Interviewer: The target is a bacterial glycosyltransferase family 9 protein: MADEVDDLLIGHGVEPGFVLLIPGASAGHAGKRWPCFAELAERLRDHNIQPVTVPGPADLAQCLALPGKMLVSEDGYLDYFALAGVAQRAAFVIGNDTGPTHIAAHLGRPGLALFGGHTAPQTTGIQHTGFSWLEAHDLAEITLETVWRKFVNMRGG

The starting design is a 66-residue minibinder: MPSFILNAIIDMDDEDIRKAFRNNGVADLSEEQIDRFIEKKRELEEKGLSDDEIEKELDKLIEEMQ

Where do they meet?

Designer: On a largely hydrophobic stretch of the target, from Leu60 to Tyr77, where a helix runs into loops and a strand. The binder covers it with its first two helices and adjoining loops. All structures and binding effects here are computed estimates, untested by experiment.

Interviewer: Binder Phe4 rests against target Leu60, Val72, Gly76 and Tyr77. Ile9 grazes target Leu64, Ala20 sits against it, and Asn24 hydrogen-bonds to the target backbone at Cys63 and Leu64. True or false: p.Phe4Val/p.Ile9Ser/p.Ala20Lys/p.Asn24Tyr strengthens predicted binding.

Designer: False; predicted binding gets far weaker, with no reliable placement on the target. The swaps come together, so none can take the blame alone.

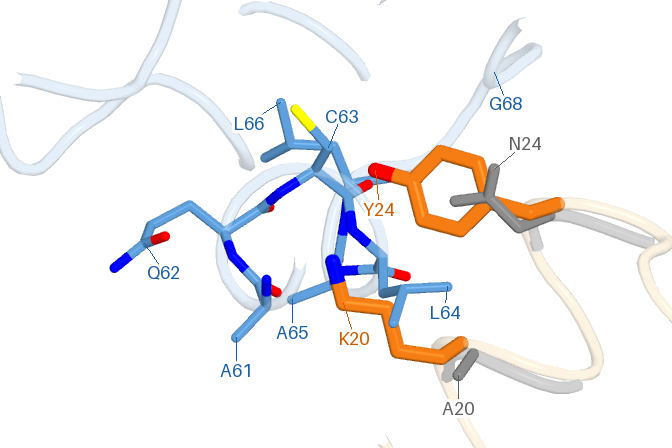
Binder swaps p.Asn24Tyr/p.Ala20Lys are overlaid on the earlier pose near target Cys63 and Leu64, with old side chains gray, new ones orange and target residues blue. Each close-up shows one of several predicted models, with close polar atoms joined by dashes; the text follows the consensus of the predictions, so the two can differ.

Interviewer: Take p.Ala20Leu, at the alanine touching target Leu64. Is my colleague right to expect poorer binding?

Designer: Yes, the prediction is much poorer, and the pose is uncertain. Leucine is hydrophobic too, so its size is the likely problem.

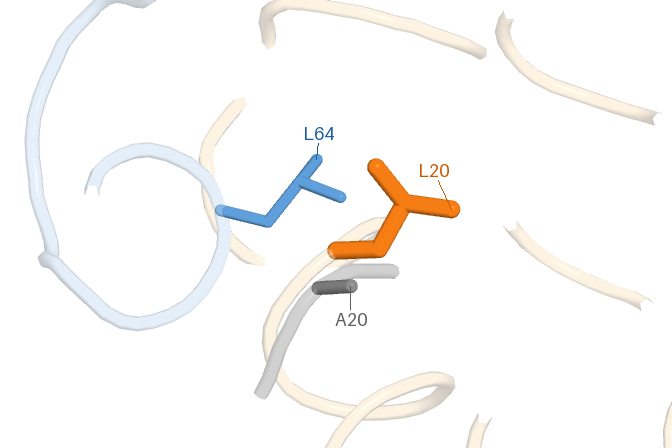
Binder swap p.Ala20Leu is shown beside target Leu64.

Interviewer: How does p.Phe4Lys stack up, replacing the ring that meets target Leu60, Val72, Gly76 and Tyr77?

Designer: Behind the starting design in predicted binding, without a dependable pose. A flexible, charged side chain probably suits that hydrophobic patch less than a broad ring does.

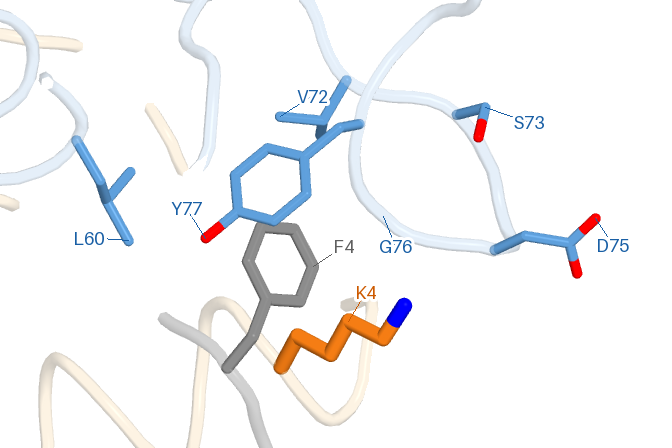
Binder swap p.Phe4Lys is shown among target Leu60, Val72, Gly76 and Tyr77.

Interviewer: True or false: p.Ala20Lys alone, at the contact with target Leu64, improves modelled binding.

Designer: False; it is predicted to be far weaker, and no clear pose emerges. Lysine probably brings unwelcome bulk and charge to a close nonpolar contact.

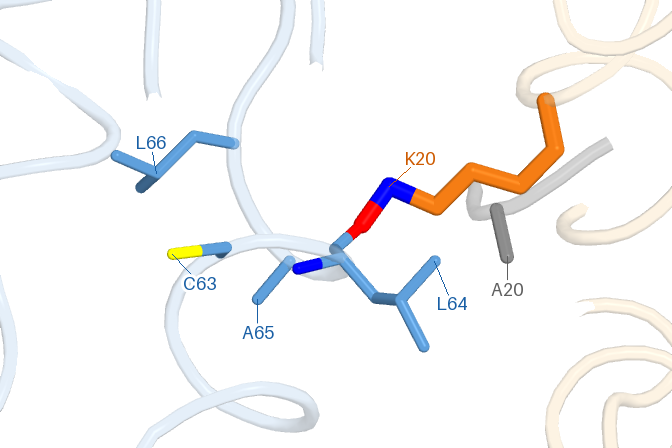
Binder swap p.Ala20Lys appears with target Cys63 through Leu66.

Interviewer: With p.Ala20Arg, arginine replaces that same methyl group against target Leu64. Would you expect weaker binding, as my colleague does?

Designer: Yes, far weaker by prediction, again without a trustworthy placement. Leucine, lysine and arginine are all larger than alanine, which suggests there is little room here.

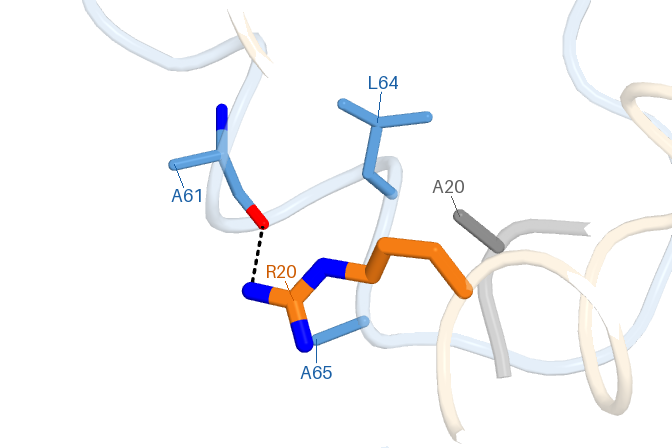
Binder swap p.Ala20Arg appears with target Ala61, Leu64 and Ala65.

Interviewer: Binder Lys19 only brushes target Leu64 and Ala65. How does p.Lys19Trp compare with the best design so far?

Designer: Far behind in predicted binding, with its position unresolved. Such light contacts don't explain so large a loss.

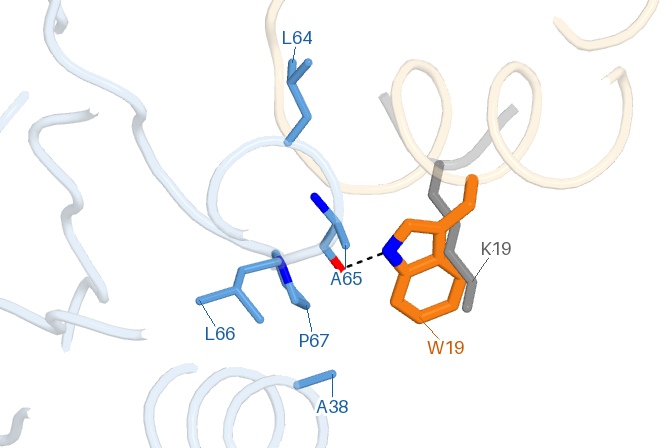
Binder swap p.Lys19Trp is drawn near target Leu64 through Pro67.

Interviewer: Besides Phe4 on its hydrophobic patch, binder Ala8 meets target Leu60, Met12 meets target Ala61 and Leu64, and Val26 skims that Leu64. True or false: p.Phe4Thr/p.Ala8Gly/p.Met12Asp/p.Val26Ile strengthens predicted binding.

Designer: False; predicted binding falls sharply, and the mutant has no convincing pose. Lost hydrophobic surface, an acid beside nonpolar residues and a helix-loosening glycine could each contribute, but their effects can't be separated.

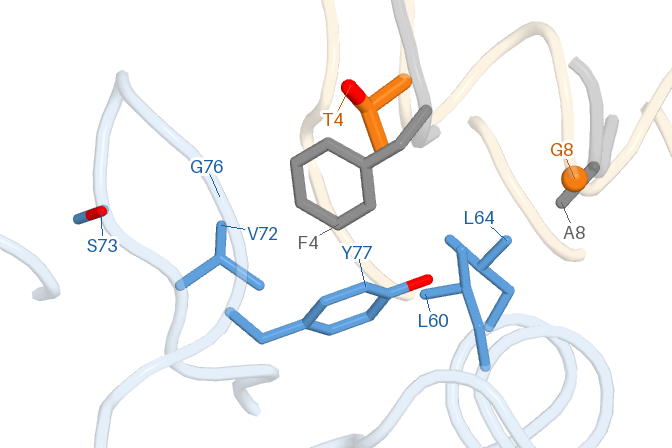
Binder swaps p.Phe4Thr/p.Ala8Gly are overlaid on the earlier pose near target Leu60, Val72 and Tyr77.

Interviewer: Binder Ile5 leans on target Leu64. For p.Ile5Trp, my colleague expects poorer binding. Do you agree?

Designer: Yes, it is predicted to be poorer, and the pose is unreliable. Tryptophan's rigid rings may not fit where isoleucine does.

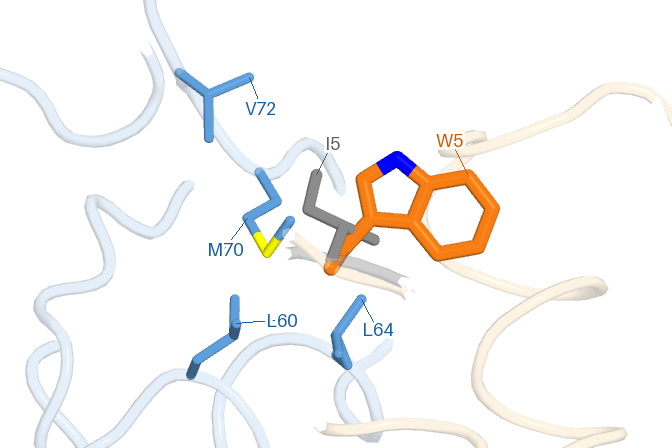
Binder swap p.Ile5Trp is shown with target Leu60, Leu64, Met70 and Val72.

Interviewer: How does p.Pro2Ser/p.Phe4Leu/p.Ile5Asn/p.Ala8Ser stack up?

Designer: Binder Pro2 just reaches target Glu74, while Phe4, Ile5 and Ala8 together cover target Leu60, Leu64, Val72, Gly76 and Tyr77. The mutant is predicted to fall far behind, with no settled pose. Making this helix face more polar plausibly hurts, though no swap is isolated.

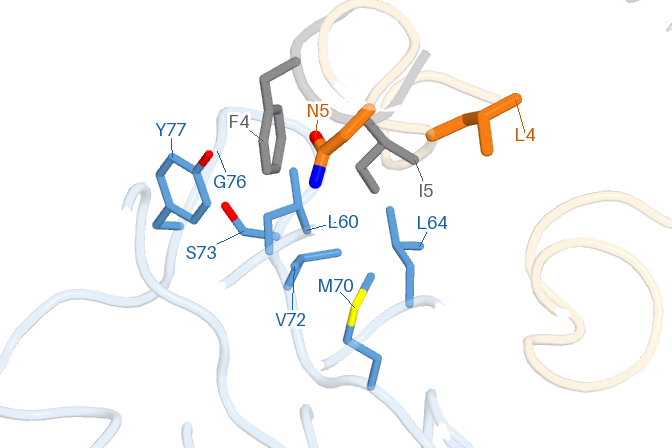
Binder swaps p.Phe4Leu/p.Ile5Asn are overlaid on the earlier pose near target Leu60, Leu64, Val72 and Tyr77.

Interviewer: True or false: p.Lys19Glu, reversing the charge beside target Leu64 and Ala65, strengthens computed binding.

Designer: False; computed binding gets weaker, and the placement is doubtful. The lysine shows no salt bridge to the target, so the cause is unclear.

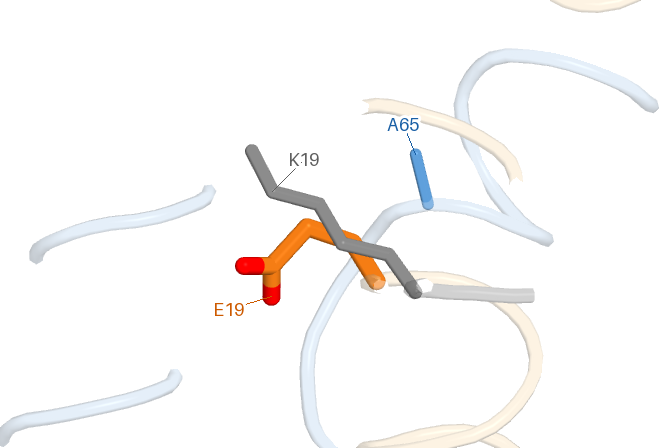
Binder swap p.Lys19Glu is drawn beside target Ala65.

Interviewer: Ile54, in the binder's fourth helix, makes no lasting target contact. Is p.Ile54Lys expected to bind more poorly, as my colleague thinks?

Designer: No, it is predicted to bind more strongly, and it becomes the best design so far. Lys54 has no lasting contact either, so the effect may be indirect, perhaps through how the binder's helices settle.

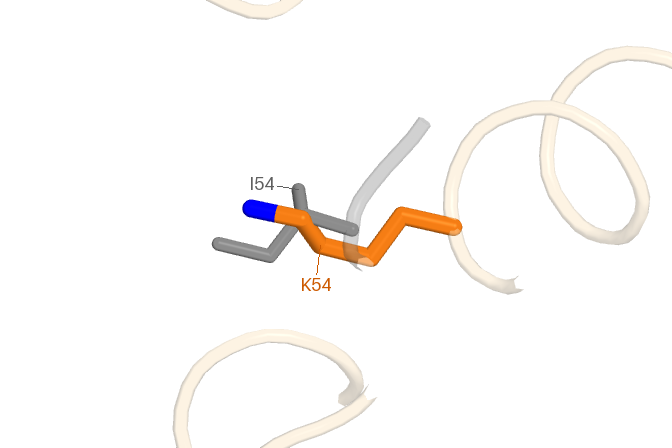
Binder swap p.Ile54Lys is shown with no target residue close enough to draw.

Interviewer: With Lys54 carried forward, binder Lys19 rests on target Ala65. How does p.Lys19Glu compare on this background?

Designer: Far behind the best design so far in predicted binding, with no credible pose. Since tryptophan also loses, lysine's slender chain or positive charge may matter, but the contacts don't settle it.

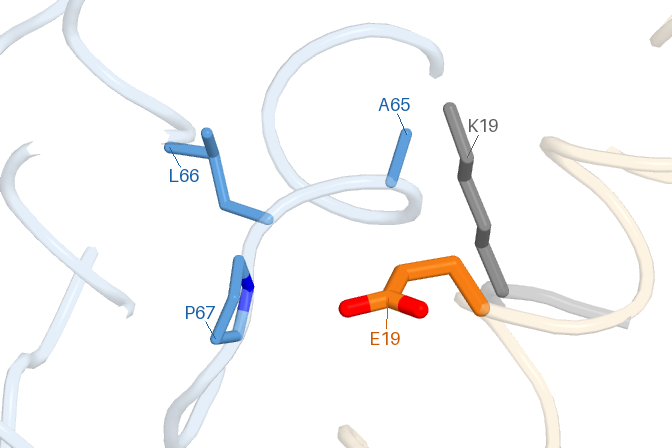
Binder swap p.Lys19Glu appears with target Ala65, Leu66 and Pro67.

Interviewer: Gly25, in a binder loop, has no consistent target contact. True or false: p.Gly25His strengthens predicted binding.

Designer: True, predicted binding improves greatly, and the swap is kept. His25 lies against target Leu64 and Met70 and hydrogen-bonds to the backbone of target Leu66. Binder Asn23 gains hydrogen bonds to the target backbone at Leu64, Ala65 and Leu66, while binder Asn24 loses its bonds to Cys63 and Leu64 and its packing against Leu64. The loop seems to reseat itself, helped by a ring that offers both a packing surface and polar nitrogens.

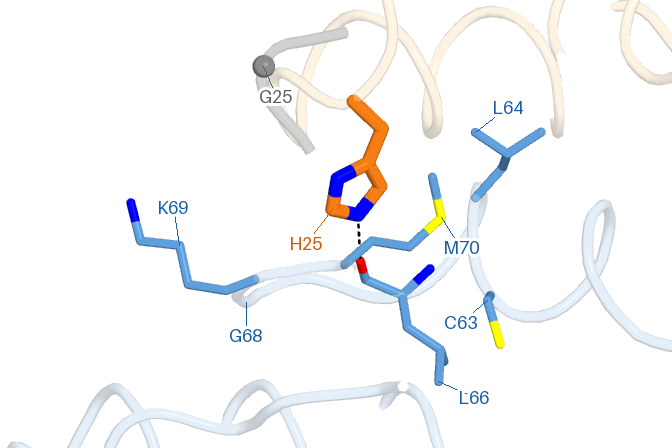
Binder swap p.Gly25His is shown near target Leu64, Leu66 and Met70, with the old binder laid onto the new pose.

Interviewer: Consider p.Ala8Leu, at the alanine touching target Leu60. Is my colleague right to expect weaker binding?

Designer: Yes, the prediction is far weaker. Leu8 still touches Leu60, and binder Ile5 gains target Val72, but Phe4 loses Leu60 and Asn23 loses its bond to target Leu66. The larger side chain probably wedges the binder out of position.

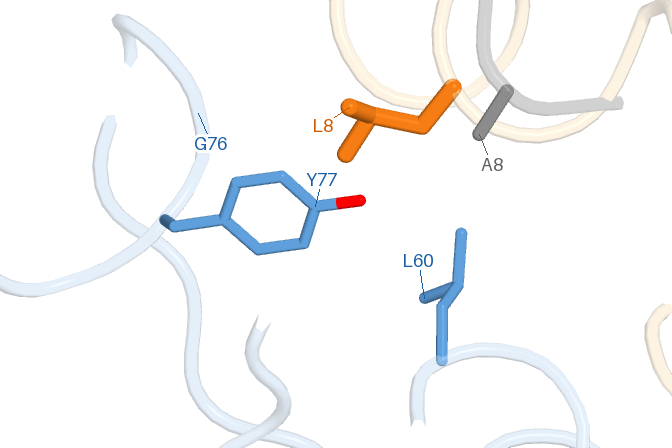
Binder swap p.Ala8Leu is shown near target Leu60, Gly76 and Tyr77, with the old binder laid onto the new pose.

Interviewer: Glu45, in the binder's third helix, has no regular target partner. How does p.Glu45Thr stack up?

Designer: Roughly level in predicted binding, so it isn't kept. Thr45 also stays off the target, and binder Met12 loses contact with target Ala61 at little apparent cost.

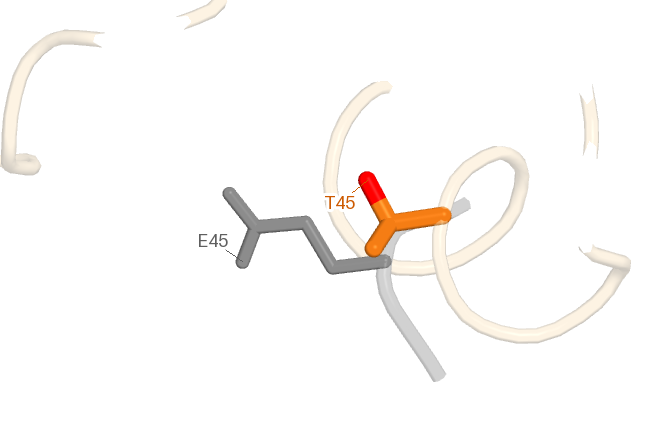
Binder swap p.Glu45Thr appears with no target residue in drawing range.

Interviewer: True or false: p.Asn7Gln/p.Asp11Gln/p.Ile38Val/p.Lys47Ala strengthens modelled binding.

Designer: Those residues lie in the binder's first and third helices, none in sustained contact with the target. It's true: modelled binding improves, and all four swaps are kept. The replacements make no sustained contacts either, so the gain is unexplained and belongs to the group.

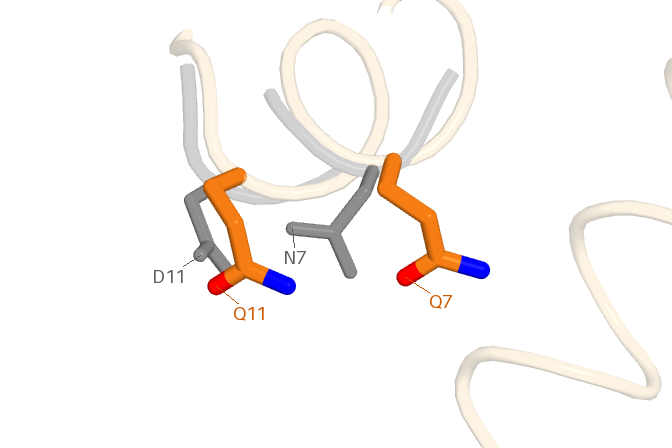
Binder swaps p.Asn7Gln/p.Asp11Gln appear with no target residue near enough to draw.

Interviewer: Which design is best overall?

Designer: The one carrying p.Asn7Gln/p.Asp11Gln/p.Gly25His/p.Ile38Val/p.Lys47Ala/p.Ile54Lys: MPSFILQAIIQMDDEDIRKAFRNNHVADLSEEQIDRFVEKKRELEEAGLSDDEKEKELDKLIEEMQ

It is predicted to bind far better than the start, with a confidently modelled interface.

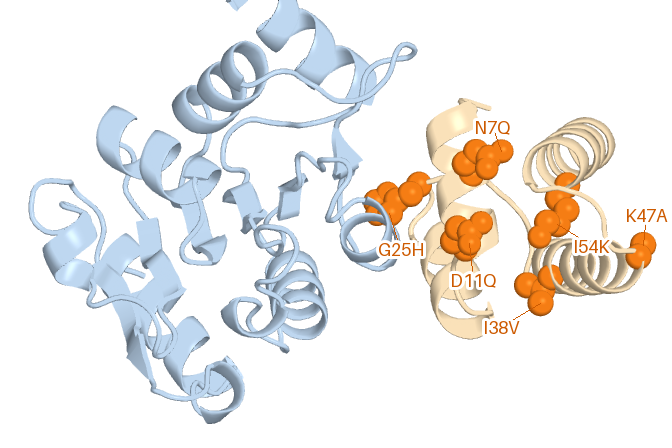
The final complex shows the target in pale blue and the binder in pale orange, with side chains changed from the start as orange spheres.

Interviewer: What does this target want from a binder?

Designer: The predictions favor close hydrophobic packing beside hydrogen bonds to the target's backbone. For packing, that means aromatic Phe4 against target Leu60, Val72, Gly76 and Tyr77, flexible Met12 over target Ala61 and Leu64, and small alanines at binder positions 8 and 20, facing Leu60 and Leu64 respectively. They also favor keeping Lys19 against target Ala65.

The hydrogen bonds come from the amide-bearing Asn23, reaching target Leu64 through Leu66, and from His25, which bonds to Leu66 while resting on target Leu64, Lys69 and Met70.

The predictions argue against enlarging either alanine, putting lysine at binder position 4 or tryptophan at 5, replacing Lys19 with tryptophan or glutamate, and, less certainly, making the first helix's contact face polar.